A minibinder for a DUF86 protein, substitution by substitution

The target was a DUF86 domain-containing protein from a Thermoproteota archaeon, possibly one domain of a longer chain. Every structure and binding outcome described here was predicted by computer, and none was measured.

Target sequence: MLRVSCMTYEGSGNKKEKEVDIESLRGSVREVLSYASLVLSRSALNPFVLTRMESEIGLSMEAIRSILLKIDDLMTIVSKEGFTFEKISMEDISSWLPILKRFQIVLENLPSALGPYGDFEIFNLSLRAKKNLSDVVGFLEDLLKRSRRIH

Starting binder: MEELEKMAKELEEVKEEFLEKLIEILEKYDDLEEMAEAVDEVSNELLKKLLEIYDKYLDEDDRFEGMKETFEFAEEVNKIIKESIKKKQQ

Modelled complex:
């Protein structure tokens, strides 16, 4: 039932596909949050995995909490009834982007970082998360560019 | 019993089962590599069960609250395991 291959190809780094409706953004953020929670909880439940993640990609318990809180902030804002894209402040974007980009690095290095603890299901979910995270980051970068051109 | 009370009971039962298994693993293994493999197995089993419970009881929009609770429990588990390893190394 998953349509990842088509969605991945359509969304993977083509900025010309910038028609993002609110429900598509909510879906993308929800997917990122869901996968982030899963992968990061997996790392936190086993300190041997966490130690490996810390040494391979610098993912500490504090970093995990920071990533989850920022993605939750984003999800909370986009999920409000009456949300419009103008309700995203430049301060919000500036605080989210570094954390989201850090999570991109986590996802890129996940197979190596998990090593023997990785499995097929986690890696497949990471591909969906990577696509959705790329869409969210691209959207926020576009908003930031437009705002900076005006100012 | 309301649906949220059913969920809380199922979550408590799964967490208690996991903690019992975890304590046994921490007591049984002196070799850290063997302990790590055993912990990984039971923690993956726990995570799968928790996700099934959240999927059963929570709407799509509410599932992150369940996942946040999972992460908070994971922080406690991490502390327990680290303290046990530290004690064994003294």
């Amino acid at each position: 039932m998953l349509r990842v291959s088509c969605m991945t190809y359509e969304g993977s780094g083509n900025k010309k596909e910038k028609e993002v409706d609110i429900e598509s953004l909510r879906g993308s953020v929800r997917e990122v949050l869901s996968y982030a929670s899963l992968v990061l909880s997996r790392s936190a439940l086993n300190p041997f995995v966490l130690t490996r993640m810390e040494s391979e990609i610098g993912l500490s318990m504090e970093a995990i909490r920071s990533i989850l809180l920022k993605i939750d902030d984003l999800m909370t804002i986009v999920s409000k009834e009456g949300f419009t894209f103008e309700k995203i402040s430049m301060e919000d974007i500036s605080s989210w982007l570094p954390i989201l980009k850090r999570f991109q690095i986590v996802l890129e290095n996940l197979p190596s970082a998990l090593g023997p603890y990785g499995d097929f299901e986690i890696f497949n979910l990471s591909l969906r998360a990577k696509k959705n995270l790329s869409d969210v980051v691209g959207f926020l970068e576009d908003l930031l560019k437009r705002s900076r051109r005006i100012h | 019993m309301e649906e949220l009370e059913k969920m809380a009971k199922e979550l408590e039962e799964v967490k208690e089962e996991f903690l019992e298994k975890l304590i046994e693993i921490l007591e049984k293994y002196d070799d850290l590599e063997e302990m790590a493999e055993a912990v990984d197995e039971v923690s993956n089993e726990l995570l799968k069960k928790l996700l099934e419970i959240y999927d059963k009881y929570l709407d799509e929009d509410d599932r992150f609250e369940g996942m946040k609770e999972t992460f908070e429990f994971a922080e406690e588990v991490n502390k327990i395991i680290k303290e046990s390893i530290k004690k064994k190394q003294q």

The 90-residue binder lay against the target mainly through its second and third helices. Helix 2 covered the target's Leu45, Asn46 and Phe48 and made polar contacts with its Arg42. Helix 3 ran from the target's Leu33 to its Pro47 and Phe48, setting binder Phe71 in a largely hydrophobic patch along the way. This design was the first lead.

1. The first design was D40V/F71W. Binder Asp40 had formed a salt bridge with target Arg42 and touched Tyr117, while binder Phe71 lay among the target's Ala44, Met61, Ile64, Arg65 and Leu68. Computed binding went down, and the binder could not be placed reliably. The lost charge or the bulkier ring could have been responsible.

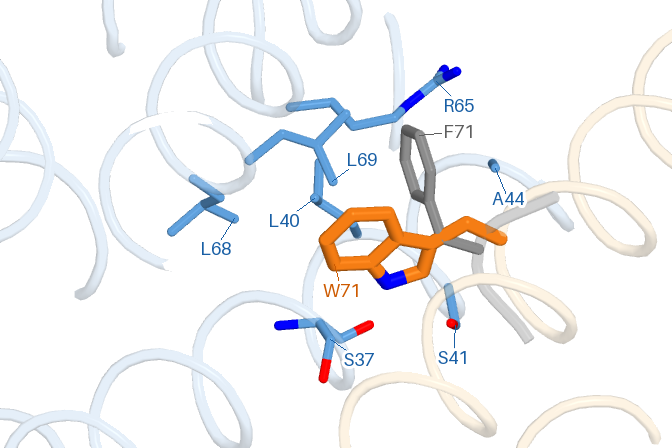
F71W, with the old side chain in gray, the new one in orange and target residues, including Ala44, Arg65 and Leu68, in blue. Only one of the repeated predictions is pictured each time, with dashes for its possible hydrogen bonds; some don't hold up in repeat predictions, and the text doesn't count them.

2. In S43L/D61N, the binder gave up a serine resting on target Leu45 and a loop aspartate paired with target Arg30. The pair was expected to hurt. With no dependable model of the complex, crowding by leucine could not be told apart from loss of the salt bridge.

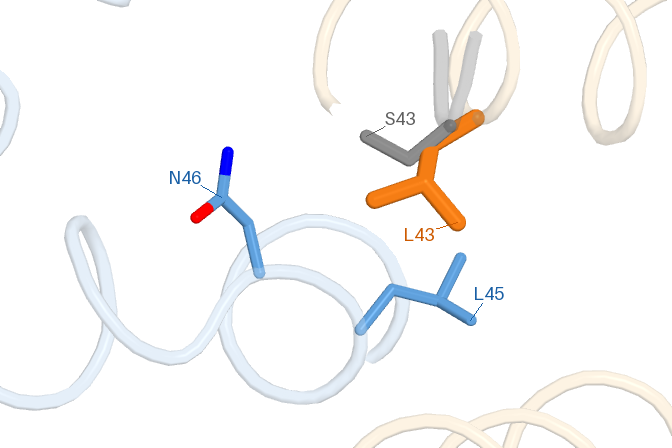
S43L beside target Leu45 and Asn46.

3. Next came D40E/N78F, which lengthened the acid facing target Arg42 and replaced an asparagine that hydrogen-bonded to the target's Ala44 backbone and touched its Met61. Computed binding fell. The binder's position was again uncertain, so neither substitution could be singled out.

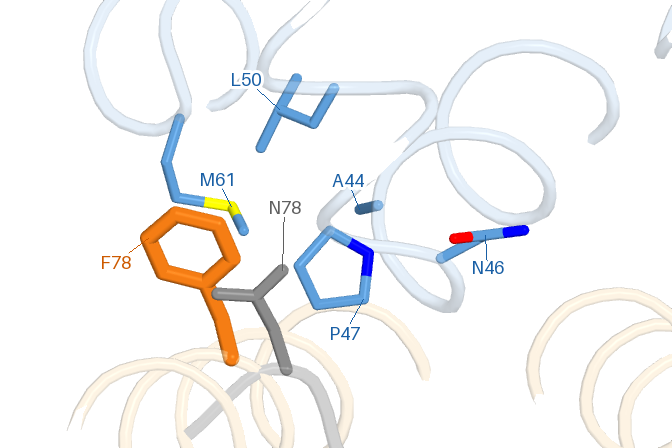
N78F near target Ala44, Pro47, Leu50 and Met61.

4. M35I altered a binder methionine lying against target Phe48. Computed binding stayed about level, and the starting design remained the lead. Isoleucine touched the same ring, suggesting that either greasy side chain would serve.

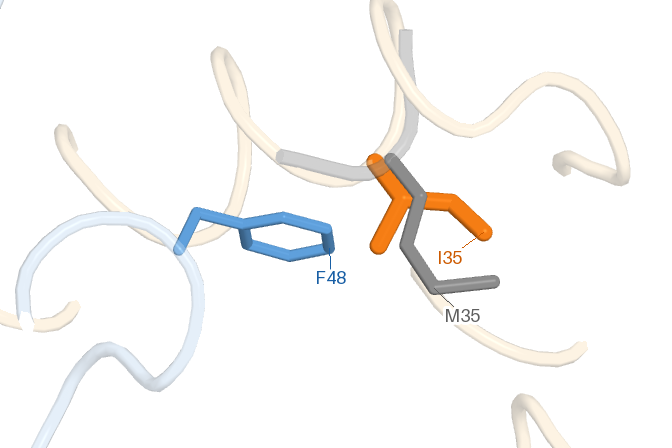
M35I next to target Phe48.

5. S43T added a methyl group to the serine on target Leu45. Computed binding rose sharply, making this the current lead. Threonine kept the Leu45 contact, while binder Val39 gained target Phe48 and binder Met67 left target Leu38. A small branched residue may have fitted this spot more snugly, though the contacts hardly explained so large a gain.

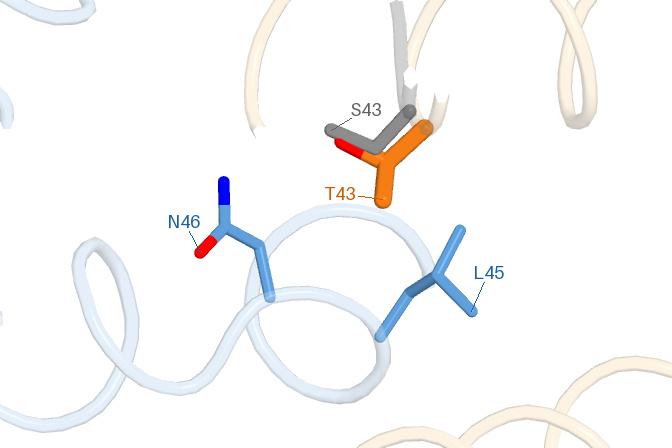
S43T beside target Leu45 and Asn46.

6. F71Q put a polar amide in place of the ring that now lay against the target's Ala44, Met61, Ile64 and Arg65. It was expected to hurt badly. Glutamine only grazed target Leu40, Ser41 and Arg65, and binder Glu75 and Asn78 both lost target Met61. The patch probably needed a nonpolar occupant.

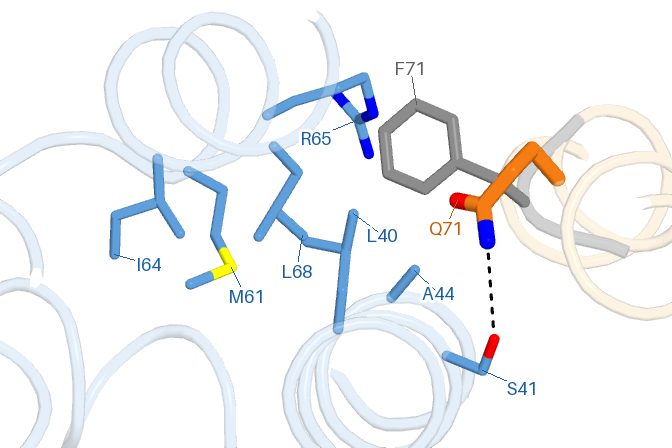
F71Q among target Leu40, Ser41, Ala44, Met61, Ile64 and Arg65.

7. N78F was then tried alone on the current lead, where the asparagine bonded to the target's Ala44 backbone and touched its Pro47 and Met61. Computed binding dropped steeply. Phenylalanine kept Pro47 and Met61 and reached target Leu50, but lost the hydrogen bond. Farther off, binder Glu60 lost its salt bridge with target Arg30 and came near the like-charged target Glu31. A large, wholly nonpolar ring may have nudged the binder out of position.

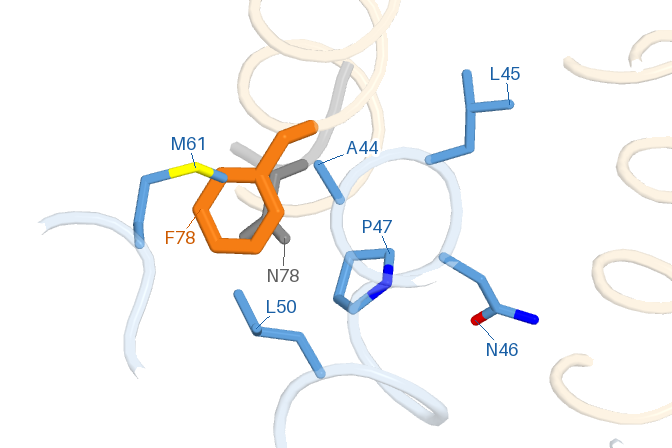
N78F with target Ala44, Pro47, Leu50 and Met61.

8. F71L offered a smaller, aliphatic side chain to the patch around target Ala44, Met61, Ile64 and Arg65. This was expected to help, and it joined S43T in the current lead. Leucine touched only target Leu68, but binder Phe64 also reached that residue, and binder Asp40 and Thr43 engaged target Asn46. Although some other contacts were lost, a compact hydrophobic residue perhaps let both helices settle better.

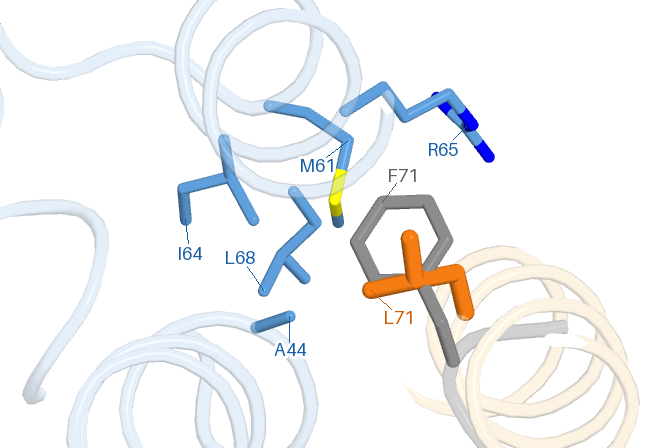
F71L among target Ala44, Met61, Ile64, Arg65 and Leu68.

9. L32W/T70V enlarged a binder leucine that just brushed target Phe48 and removed the hydroxyl from a threonine on target Leu45. Computed binding went down a long way. Tryptophan lay against Phe48 and valine still met Leu45, so the contacts neither explained the drop nor showed which substitution caused it.

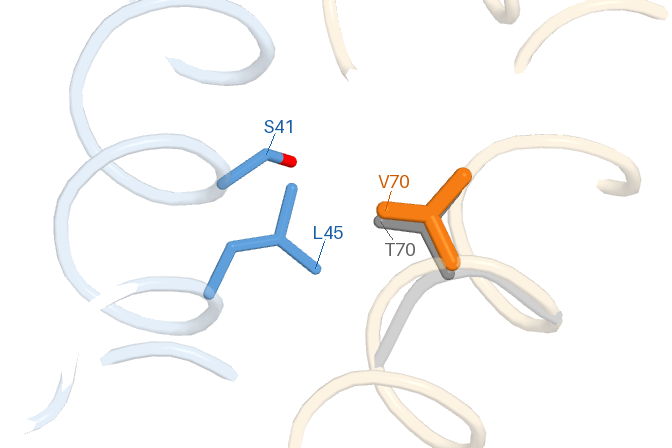
T70V near target Ser41 and Leu45.

10. L47D introduced a charge where a binder leucine had leaned on target Arg42 and Leu45. A large loss of computed binding followed. Aspartate hydrogen-bonded to target Ser41 and still touched Leu45, but formed no salt bridge with Arg42, and binder Leu46 lost its own contact with Leu45. One hydrogen bond probably could not repay the cost of putting a carboxylate against a greasy surface.

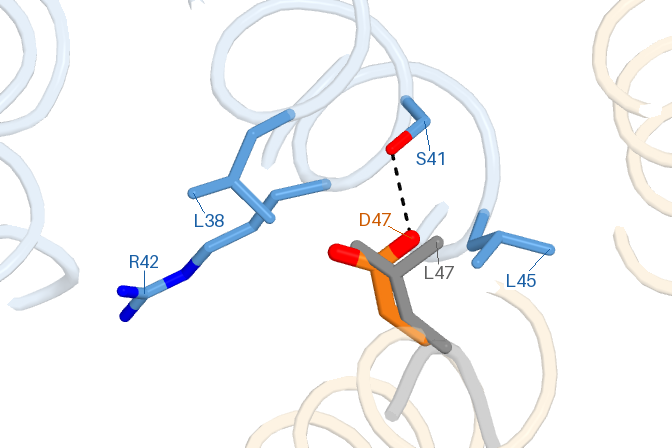
L47D with target Leu38, Ser41, Arg42 and Leu45.

11. E72D/I81V shortened two binder side chains, a glutamate with no stable partner and an isoleucine over target Pro47 and Phe48. Computed binding went up, and both substitutions entered the current lead. Valine kept both contacts, and the new aspartate formed a salt bridge with target Arg65. Binder Arg63 also paired with the target's own Asp72 and touched its Leu33 and Met75, while binder Leu71 left target Leu68. The added charge pairs were a plausible reason, but neither substitution was tested alone.

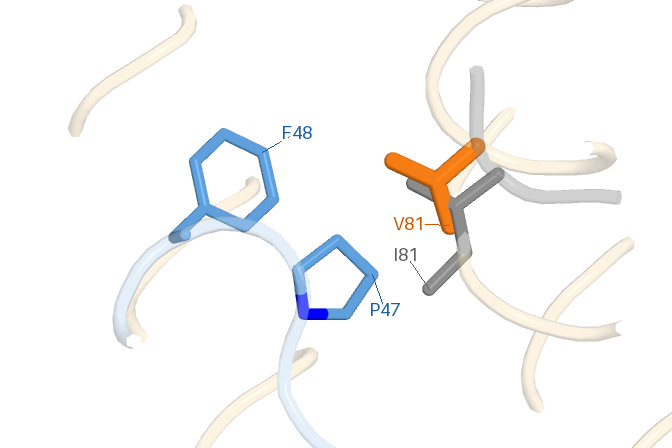
I81V over target Pro47 and Phe48.

12. N78H returned to the asparagine that bonded to the target's Ala44 backbone and touched its Pro47. Computed binding was essentially unchanged, so the current lead stood. Histidine touched target Pro47 and Leu50 without the hydrogen bond, and binder Asp40 lost its salt bridge to target Arg42. Neither bond therefore seemed indispensable. Histidine may have been tolerated where phenylalanine was not because it is smaller and more polar.

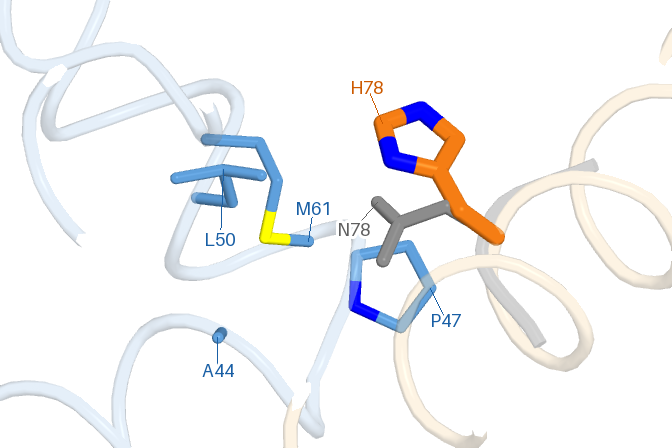
N78H near target Ala44, Pro47, Leu50 and Met61.

13. A74S added a hydroxyl to a binder alanine nestled against target Ala44 and Leu45. It was expected neither to help nor to hurt, and was not kept. Serine held both contacts and hydrogen-bonded to the Leu45 backbone, but binder Leu47 and Thr70 lost touch with that leucine. The gain and losses may have cancelled.

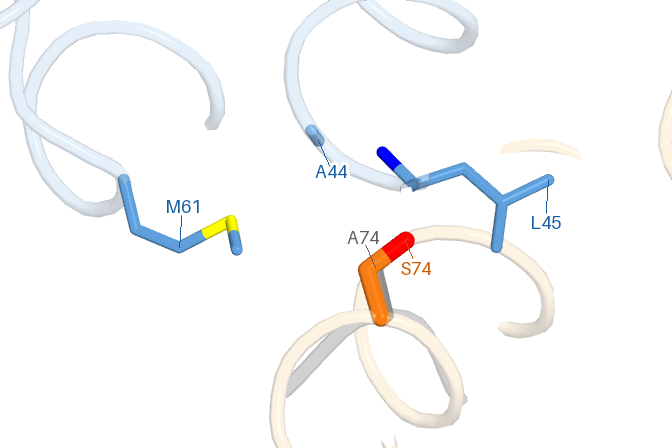
A74S against target Ala44 and Leu45.

14. L71P replaced the leucine that by now touched target Ile64 and Arg65, with a backbone hydrogen bond to the latter. Computed binding declined. Proline kept only a contact with Arg65, without the hydrogen bond, and binder Arg63 lost target Leu33 and Asp72. Despite a salt bridge between binder Asp61 and target Arg30, proline probably covered too little of the patch and may have distorted helix 3.

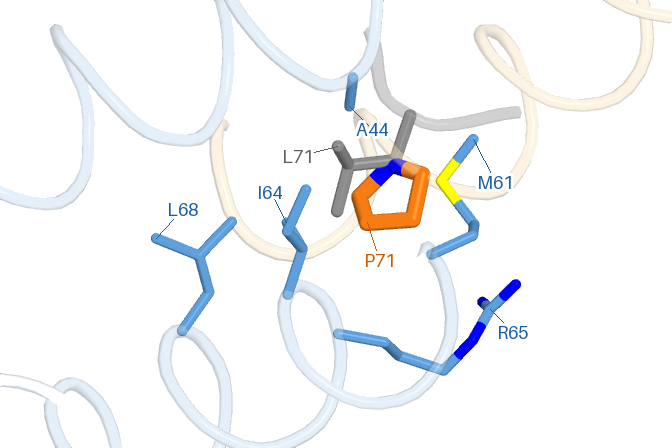
L71P among target Met61, Ile64, Arg65 and Leu68.

15. T70N swapped the threonine on target Leu45 for asparagine. The substitution was expected to hurt. Asparagine scarcely reached Leu45, and binder Arg63 lost target Leu33, Asp72 and Met75, although binder Phe64 picked up target Leu33 and Ser34. The amide probably suited the leucine less well, but greasiness may not have been the whole story, since the design with valine here had also lost ground.

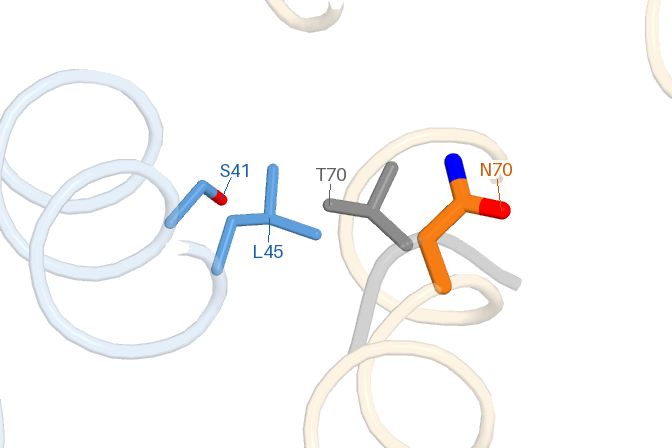
T70N near target Ser41 and Leu45.

The best overall was design 11, carrying S43T/F71L/E72D/I81V. Its computed binding was far above that of the start, and its interface was predicted with confidence.

Final binder: MEELEKMAKELEEVKEEFLEKLIEILEKYDDLEEMAEAVDEVTNELLKKLLEIYDKYLDEDDRFEGMKETLDFAEEVNKIVKESIKKKQQ

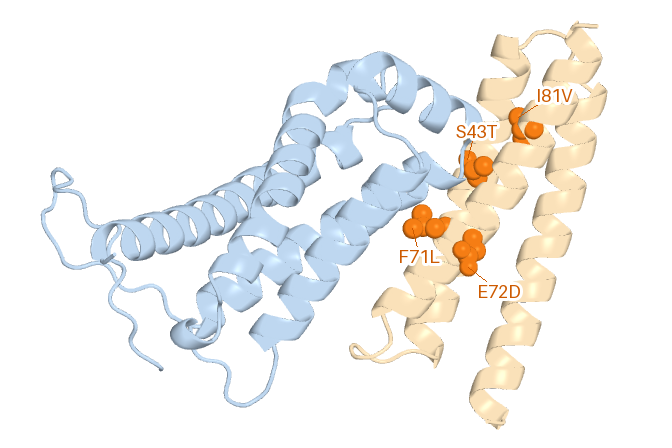
The final complex, with the target in pale blue, the binder in pale orange and the side chains that differ from the start as orange spheres.

The predictions favored close, mostly nonpolar cover for the target's stretch from Ala44 to Phe48. Target Leu45 was the hub, surrounded by binder Thr43, Leu46, Leu47, Thr70 and Ala74. Threonine was preferred at binder positions 43 and 70, leucine at 47, and a small residue sufficed at 74. Target Pro47 and Phe48 were covered by hydrophobic side chains at binder positions 35, 36, 39, 77, 81 and 85. Binder position 71, near target Ile64 and Arg65, did best with a mid-sized hydrophobe, and position 78 accepted asparagine or histidine.

Around this core, the favored design matched charges: binder Asp40 with target Arg42, binder Asp72 and Glu75 with target Arg65, and binder Arg63 with target Asp72. The predictions argued against aspartate at binder position 47, asparagine at 70, glutamine or proline at 71 and phenylalanine at 78. Bulkier residues at 32, 43 and 71 appeared only in losing pairs, so they remained suspects without a test of their own.